Scientist: A tyrosine stands out from one strand of our target, offering both a ring and a hydroxyl. The target is an FlgD/Vpr Ig-like domain-containing protein from a candidate division KSB1 bacterium, and the binder is a nanobody.

The target sequence: MRYQISEQGIVSLKIYNLLGQEVKLLLEKKQAPGVYSLKWNGMNNLGLSVPSGVYFLSIEVKNDKGVVFSQIKKMTLLR

The starting nanobody: QVQLAESGGGLVQAGGSLRLSCAASGRASRFFVMGWFRQAPGKERDFVAGIWVGFNYTYYADSVKGRFTITRDNYKNTLYLQMDSLKPEDTAVYYCKGVIQDSRTGEKYDVWGQGTLVTVSS

Folding the sequences together gives this model.
């Protein structure tokens, strides 16, 4: 998955299922503006495989003013 | 303090139609996901239909595909469920659910409505 950051801040990348429940925290760290790549291996926060299907990647950038960027991308997991 | 209020339930004959509404009120809120669930007497609350608000991506339980349609009016901040070709097994209390994202913290949490009864007679 490719994502772009326009403002520096704490970047949170999370996977959600169809019901809006968090499946995986992929990354939470400070990042500068730029274009980045990240891969999800289809495992949840407990390291267990999740079923094939539709999932959503949430991208948030947060600074001292709060959430300054938010984007959601749809993706399909095939096994 | 977001509140969800369902309306539109009632008694209808098999083969008939109903449209449920779920109005959101309270502090300015950003819904992440919204959906409908139902609970028949003596059963657990089951998923019916959902929508990812930012995408207009809709999804349905197999038992209602082709008969029910979920939509959302962003202007009115209202979620709808159009129920066509109703069957007696669709009889249940229908609940609206929203997943709210706090605009300051980014934290997500669930809000449920109080429910509206749908009775489908044969």
């Amino acid at each position: 998955m490719r994502y772009q950051i326009s403002e520096q801040g704490i970047v949170s990348l999370k996977i959600y299922n169809l019901l809006g429940q968090e499946v995986k925290l992929l990354l939470e760290k400070k990042q500068a503006p730029g274009v980045y790549s990240l891969k999800w291996n289809g495992m949840n926060n407990l390291g267990l495989s999740v079923p094939s299907g539709v999932y959503f990647l949430s991208i948030e950038v947060k600074n001292d003013k709060g959430v300054v960027f938010s984007q959601i991308k749809k993706m399909t997991l095939l096994r | 303090q977001v509140q969800l209020a369902e309306s539109g339930g009632g008694l209808v004959q098999a083969g008939g139609s109903l449209r449920l509404s779920c109005a959101a009120s309270g502090r300015a809120s950003r819904f992440f996901v919204m959906g409908w669930f139902r609970q028949a007497p003596g059963k657990e609350r089951d998923f019916v239909a959902g929508i990812w608000v930012g995408f207009n991506y809709t999804y349905y339980a197999d038992s209602v595909k082709g008969r029910f349609t979920i939509t959302r009016d962003n202007y009115k901040n209202t979620l709808y469920l159009q129920m066509d070709s109703l069957k007696p097994e669709d009889t249940a209390v229908y609940y609206c659910k929203g997943v709210i994202q706090d605009s300051r913290t980014g934290e997500k949490y669930d809000v449920w409505g109080q429910g509206t009864l749908v009775t489908v007679s044969s």

Colleague: That is target Tyr16, numbering each chain sequentially, with no antibody scheme. The complexes are computed models, so every binding outcome is a prediction rather than a measurement. Each candidate is compared with its parent, the best design so far.

Scientist: Take F32M+G54E+K108R. Binder Phe32 in CDR1 rests on target Tyr16 and Ile72, and Gly54 in CDR2 has no lasting contact. Lys108 in CDR3 packs against and hydrogen-bonds to Tyr16, and forms a salt bridge with target Glu60.

Colleague: It ranks far better and becomes the parent. Met32 keeps the same partners, Glu54 grazes Ile72, and Arg108 lies against Tyr16, trading lysine's polar contacts for a hydrogen bond to the target's Gly20 backbone. Binder Val33 and Arg104 gain contacts with target Leu19 and Val67, respectively. No single substitution can be credited.

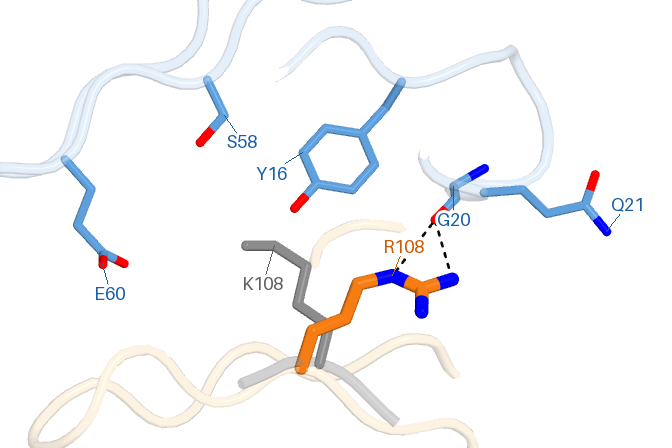
K108R is shown with the old side chain gray, the new one orange, and target residues including Tyr16, Gly20 and Glu60 blue. Each close-up shows one of several predicted models, with close polar atoms joined by dashes; some don't hold up in repeat predictions, and the text doesn't count them.

Scientist: What about E54A+F55Y+G106S? Binder Glu54 grazes target Ile72, Phe55 covers target Phe56, Ile72, Lys73 and Lys74, and Gly106 in CDR3 brushes target Glu60 and Val67.

Colleague: It ranks lower, so the parent stays. Ala54 still grazes Ile72, Tyr55 adds a hydrogen bond to the Lys74 backbone, and Ser106 adds one to Glu60, but binder Met32 loses Ile72. The new bonds may not repay the cost of stripping water from the hydroxyls.

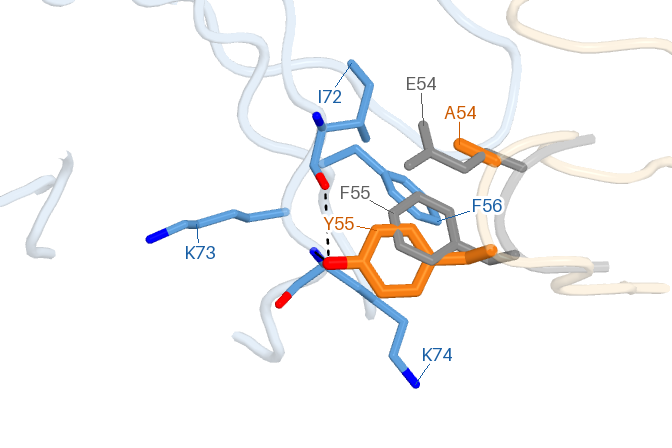
F55Y and E54A appear beside target Phe56, Ile72, Lys73 and Lys74.

Scientist: And S103R? This CDR3 serine only skims target Val67.

Colleague: It ranks about level and is not kept. Arginine skims Val67 too, apparently finding no use for its length or charge.

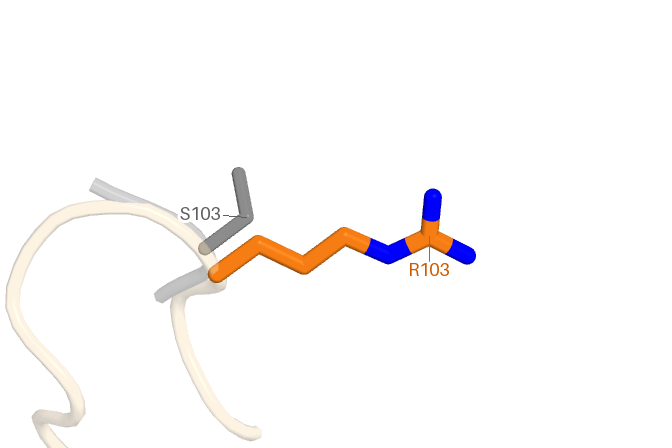
S103R is shown with no target residue near enough to draw.

Scientist: Next is F55L+T58I+Q101T. Binder Phe55 covers the patch around target Phe56, Thr58 in CDR2 has no stable contact, and Gln101 in CDR3 hydrogen-bonds to target Glu60.

Colleague: This candidate is predicted to bind more tightly, and all three substitutions carry forward. Leu55 retains target Phe56, Ile72 and Lys74, Ile58 stays off the interface, and Thr101 hardly reaches Glu60. Binder Trp52, Glu54 and Tyr57 gain packing against target Gly20, Ile72 and Phe56, respectively, though binder Val33 leaves Leu19. Perhaps CDR2 settles more snugly, but the substitutions' effects cannot be separated.

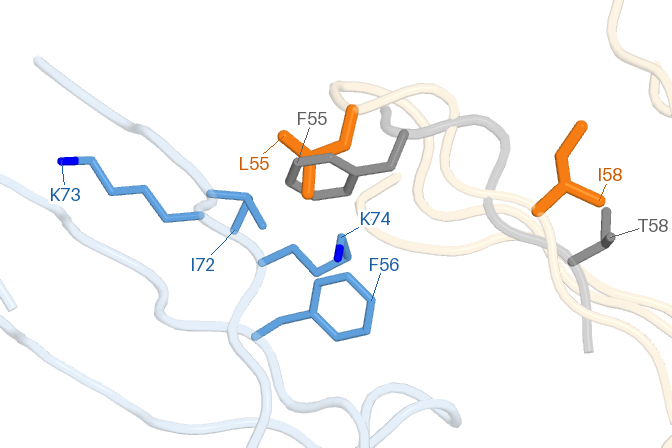
F55L and T58I are drawn with target Phe56, Ile72, Lys73 and Lys74.

Scientist: How does L55Y+G106L+R108P fare? Binder Leu55 sits on that same patch, Gly106 brushes target Glu60 and Val67, and Arg108 holds target Tyr16 and Gly20.

Colleague: It scores far below the parent and is dropped. No reliable binding arrangement emerges, so contacts cannot tell us which change is responsible.

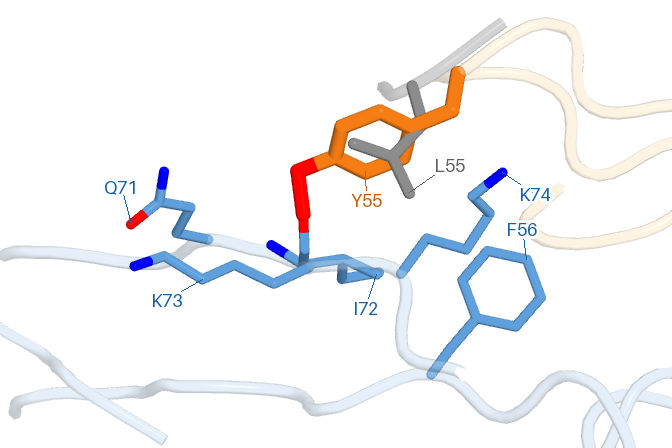
L55Y is shown near target Phe56, Ile72 and Lys74.

Scientist: Consider M32T+V99I+G106R. Binder Met32 lies against target Tyr16, Gly20 and Ile72. In CDR3, Val99 lightly touches target Leu19 and Gly20, while Gly106 borders Glu60 and Val67.

Colleague: It ranks far worse, and its placement is uncertain. Short, polar threonine might fail to fill methionine's space, or CDR3 might need glycine's flexibility, but both are conjectures.

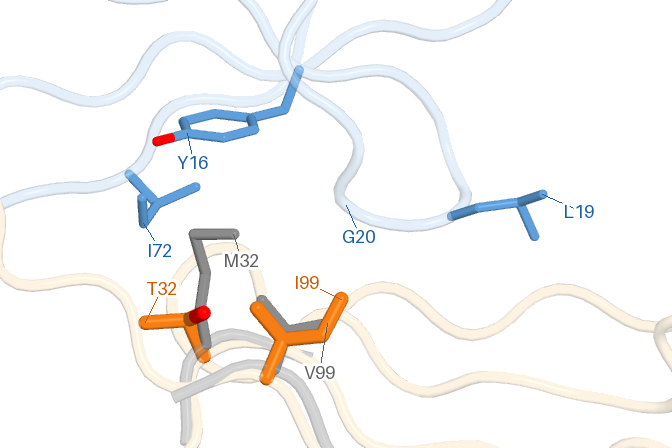
M32T and V99I, overlaid on the parent's pose, appear with target Tyr16, Leu19, Gly20 and Ile72.

Scientist: What of Y57S+Y59R+T105V? In CDR2, Tyr57 covers target Leu18, Val54, Phe56 and Lys74, while Tyr59 rests on Leu18 and hydrogen-bonds to its backbone. Thr105 in CDR3 bonds through its own backbone to target Lys62.

Colleague: The predicted effect is strongly negative, with no trustworthy model of the complex. Losing two aromatic rings from a hydrophobic surface is a plausible cause, though neither is tested alone here.

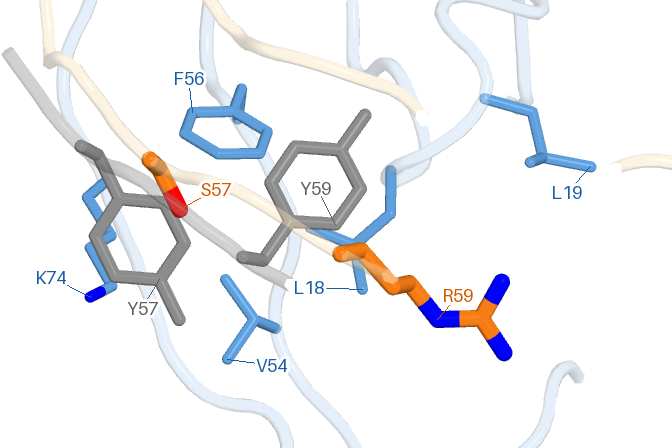
Y57S and Y59R are shown with target Leu18, Val54, Phe56 and Lys74.

Scientist: And Y57R+R104P+G106V? Binder Tyr57 covers that surface, Arg104 pairs backbone to backbone with target Val67, and Gly106 just reaches Val67 and Glu60.

Colleague: It also ranks far lower and cannot be placed reliably. Arginine may suit the hydrophobic patch poorly, while proline and valine restrict the backbone and could distort CDR3. The parent stands.

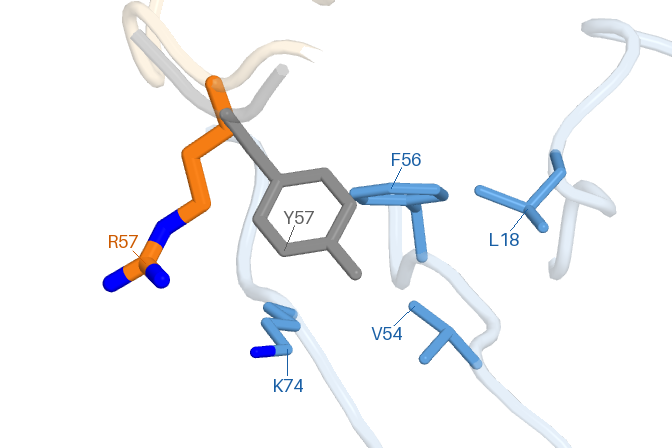
Y57R appears among target Leu18, Val54, Phe56 and Lys74.

Scientist: What does R108P do alone? The binder's arginine lies on target Tyr16 and hydrogen-bonds to the Gly20 backbone.

Colleague: The predicted effect is roughly neutral, and arginine stays. Proline still packs against Tyr16. The hydrogen bond goes, as does binder Met32's contact with Ile72, but a new salt bridge from binder Glu107 to target Lys14 may compensate. So this proline by itself does not explain the result of L55Y+G106L+R108P.

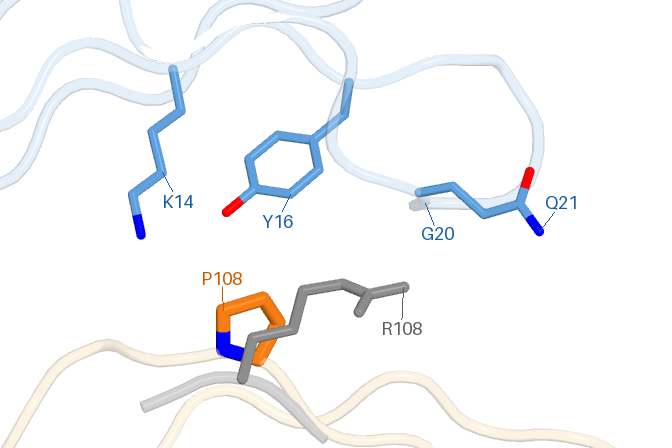
R108P is drawn with target Lys14, Tyr16, Gly20 and Gln21.

Scientist: Then Y59E, replacing the binder tyrosine that both packs against target Leu18 and bonds to its backbone?

Colleague: It is predicted to bind much more weakly. Glu59 touches Leu18 but loses the hydrogen bond. Framework Phe37 and Lys97 pick up target Leu19, while binder Glu54 loses its packing against Ile72, and binder Ser103 loses a backbone bond to Val67. Charged glutamate cannot donate a hydrogen bond as tyrosine does, and probably sits poorly beside leucine.

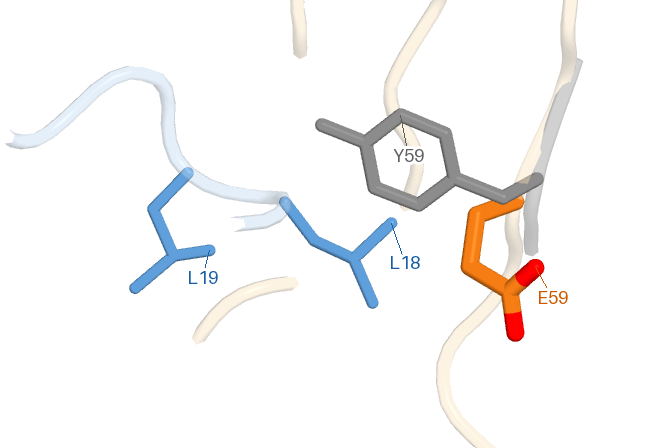
Y59E is shown beside target Leu18 and Leu19.

Scientist: How about M32L+Y59I+T101K? Binder Met32 contacts target Tyr16, Gly20 and Ile72, Tyr59 holds target Leu18, and Thr101 hardly reaches target Glu60.

Colleague: It scores below the parent. Lys101 forms a salt bridge with Glu60, but Leu32 keeps only Ile72, and Ile59 meets Leu18 without a hydrogen bond. Binder Glu54, Leu55 and Ser103 also lose contacts. The new charge pair seems insufficient to offset these losses.

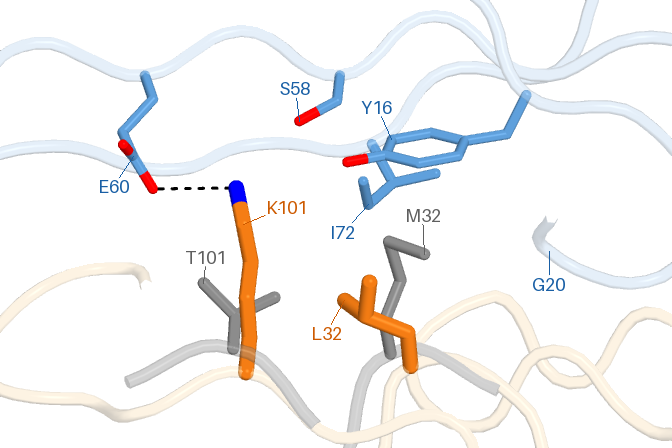
M32L and T101K appear with target Tyr16, Gly20, Glu60 and Ile72.

Scientist: And V99K? The binder's valine makes only glancing contact with target Leu19 and Gly20.

Colleague: It ranks higher and becomes the parent. Lys99 packs against Gly20, while binder Arg108 gives up its Gly20 bond for hydrogen bonds to target Tyr16 and Ser58 and a salt bridge with Glu60. The longer lysine may help both by reaching the target loop and by steering arginine toward the acidic residue.

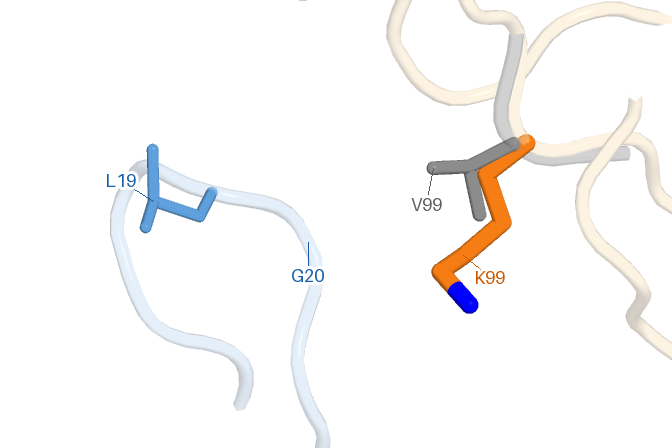
V99K is drawn beside target Leu19 and Gly20.

Scientist: What happens with Y57G? In this parent, binder Tyr57 rests on target Val54, Phe56 and Lys74.

Colleague: It ranks far worse and is discarded. Glycine makes no lasting contact, and binder Tyr59 picks up Val54 and Phe56 without rescuing the design. The missing ring probably matters, which fits the earlier candidates carrying serine or arginine here.

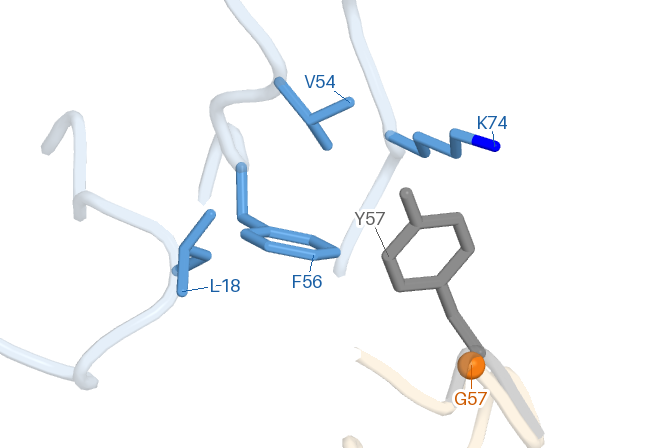
Y57G is shown with target Leu18, Val54, Phe56 and Lys74.

Scientist: Take L55G+Y57Q+T101Q. Binder Leu55 and Tyr57 together cover target Val54, Phe56, Ile72 and Lys74, and Thr101 skims target Glu60.

Colleague: It scores far below the parent, with no dependable pose. Earlier designs dock with Gln101, so I suspect the loss of hydrophobic bulk from CDR2.

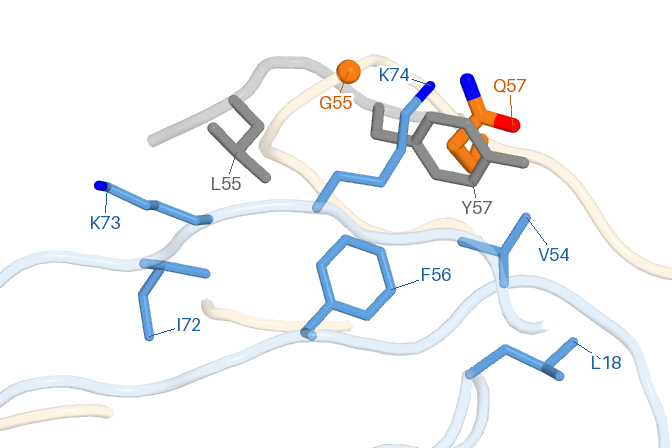
Y57Q and L55G appear near target Val54, Phe56, Ile72 and Lys74.

Scientist: What about W52F? This CDR2 tryptophan spans target Tyr16, Leu18, Gly20, Phe56 and Ile72, and hydrogen-bonds to the Leu18 backbone.

Colleague: The predicted effect is strongly negative, so tryptophan stays. Phenylalanine retains only the packing with Leu18 and Phe56. Being aromatic seems insufficient: the site probably needs the breadth of the indole ring, its NH donor, or both.

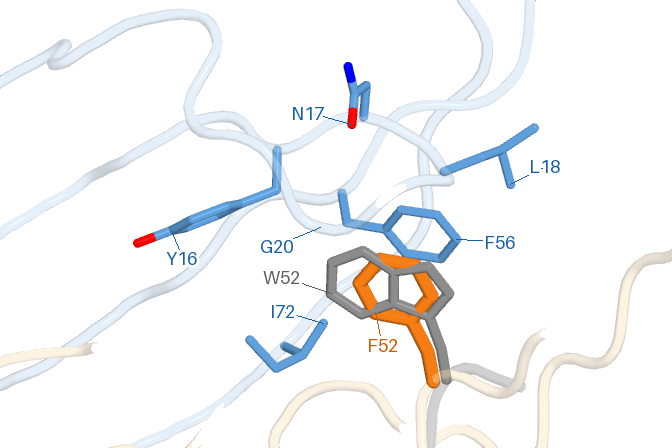
W52F is drawn among target Tyr16, Leu18, Gly20, Phe56 and Ile72.

Scientist: And A28I, at a CDR1 alanine with no persistent target contact?

Colleague: It ranks better and is kept. Isoleucine makes no persistent contact either, so the contacts do not explain the gain.

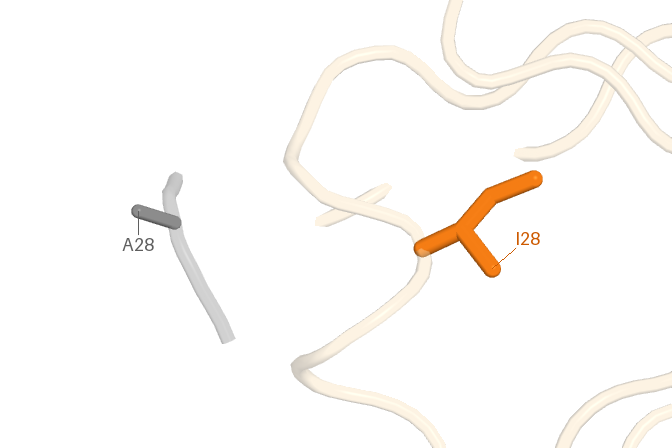
A28I is shown with the parent overlaid on the candidate's pose and no target residue near enough to draw.

Scientist: Where does that leave the design?

Colleague: That candidate is the best overall. It carries A28I+F32M+G54E+F55L+T58I+V99K+Q101T+K108R, ranks far higher than the start, and has a confidently predicted interface.

Its sequence: QVQLAESGGGLVQAGGSLRLSCAASGRISRFMVMGWFRQAPGKERDFVAGIWVELNYIYYADSVKGRFTITRDNYKNTLYLQMDSLKPEDTAVYYCKGKITDSRTGERYDVWGQGTLVTVSS

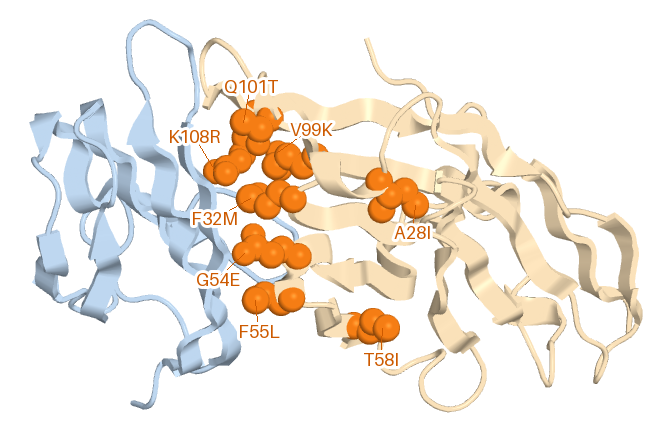
The whole final complex shows the target in pale blue and the binder in pale orange, with side chains that differ from the start as orange spheres.

Scientist: So what does this target want from a binder?

Colleague: The predictions favor an aromatic core in CDR2: Trp52 reaching from target Tyr16 to Phe56, Tyr57 covering the patch around target Val54, and Tyr59 joining Trp52 in hydrogen-bonding to the Leu18 backbone. Beside that core, binder Met32, Glu54 and Leu55 pack around target Ile72, though each arrives with other substitutions. Framework Phe47 supplies a ring against target Leu19.

In CDR3, they favor long, basic side chains, with Lys99 against target Gly20 and Arg108 engaging target Tyr16, Ser58 and Glu60, although proline is tolerated at 108 before Lys99 arrives. Binder Ser103 and Thr105 use their backbones to hold target Val67 and Lys62. Off the interface, binder Ile28 is favored for unclear reasons.

The predictions argue against shrinking Trp52 or removing the ring from Tyr57 or Tyr59. Replacing binder Gly106 deserves caution, since every candidate that does so ranks lower, although none changes it alone. Finally, avoid giving up established packing for an extra hydrogen bond or salt bridge.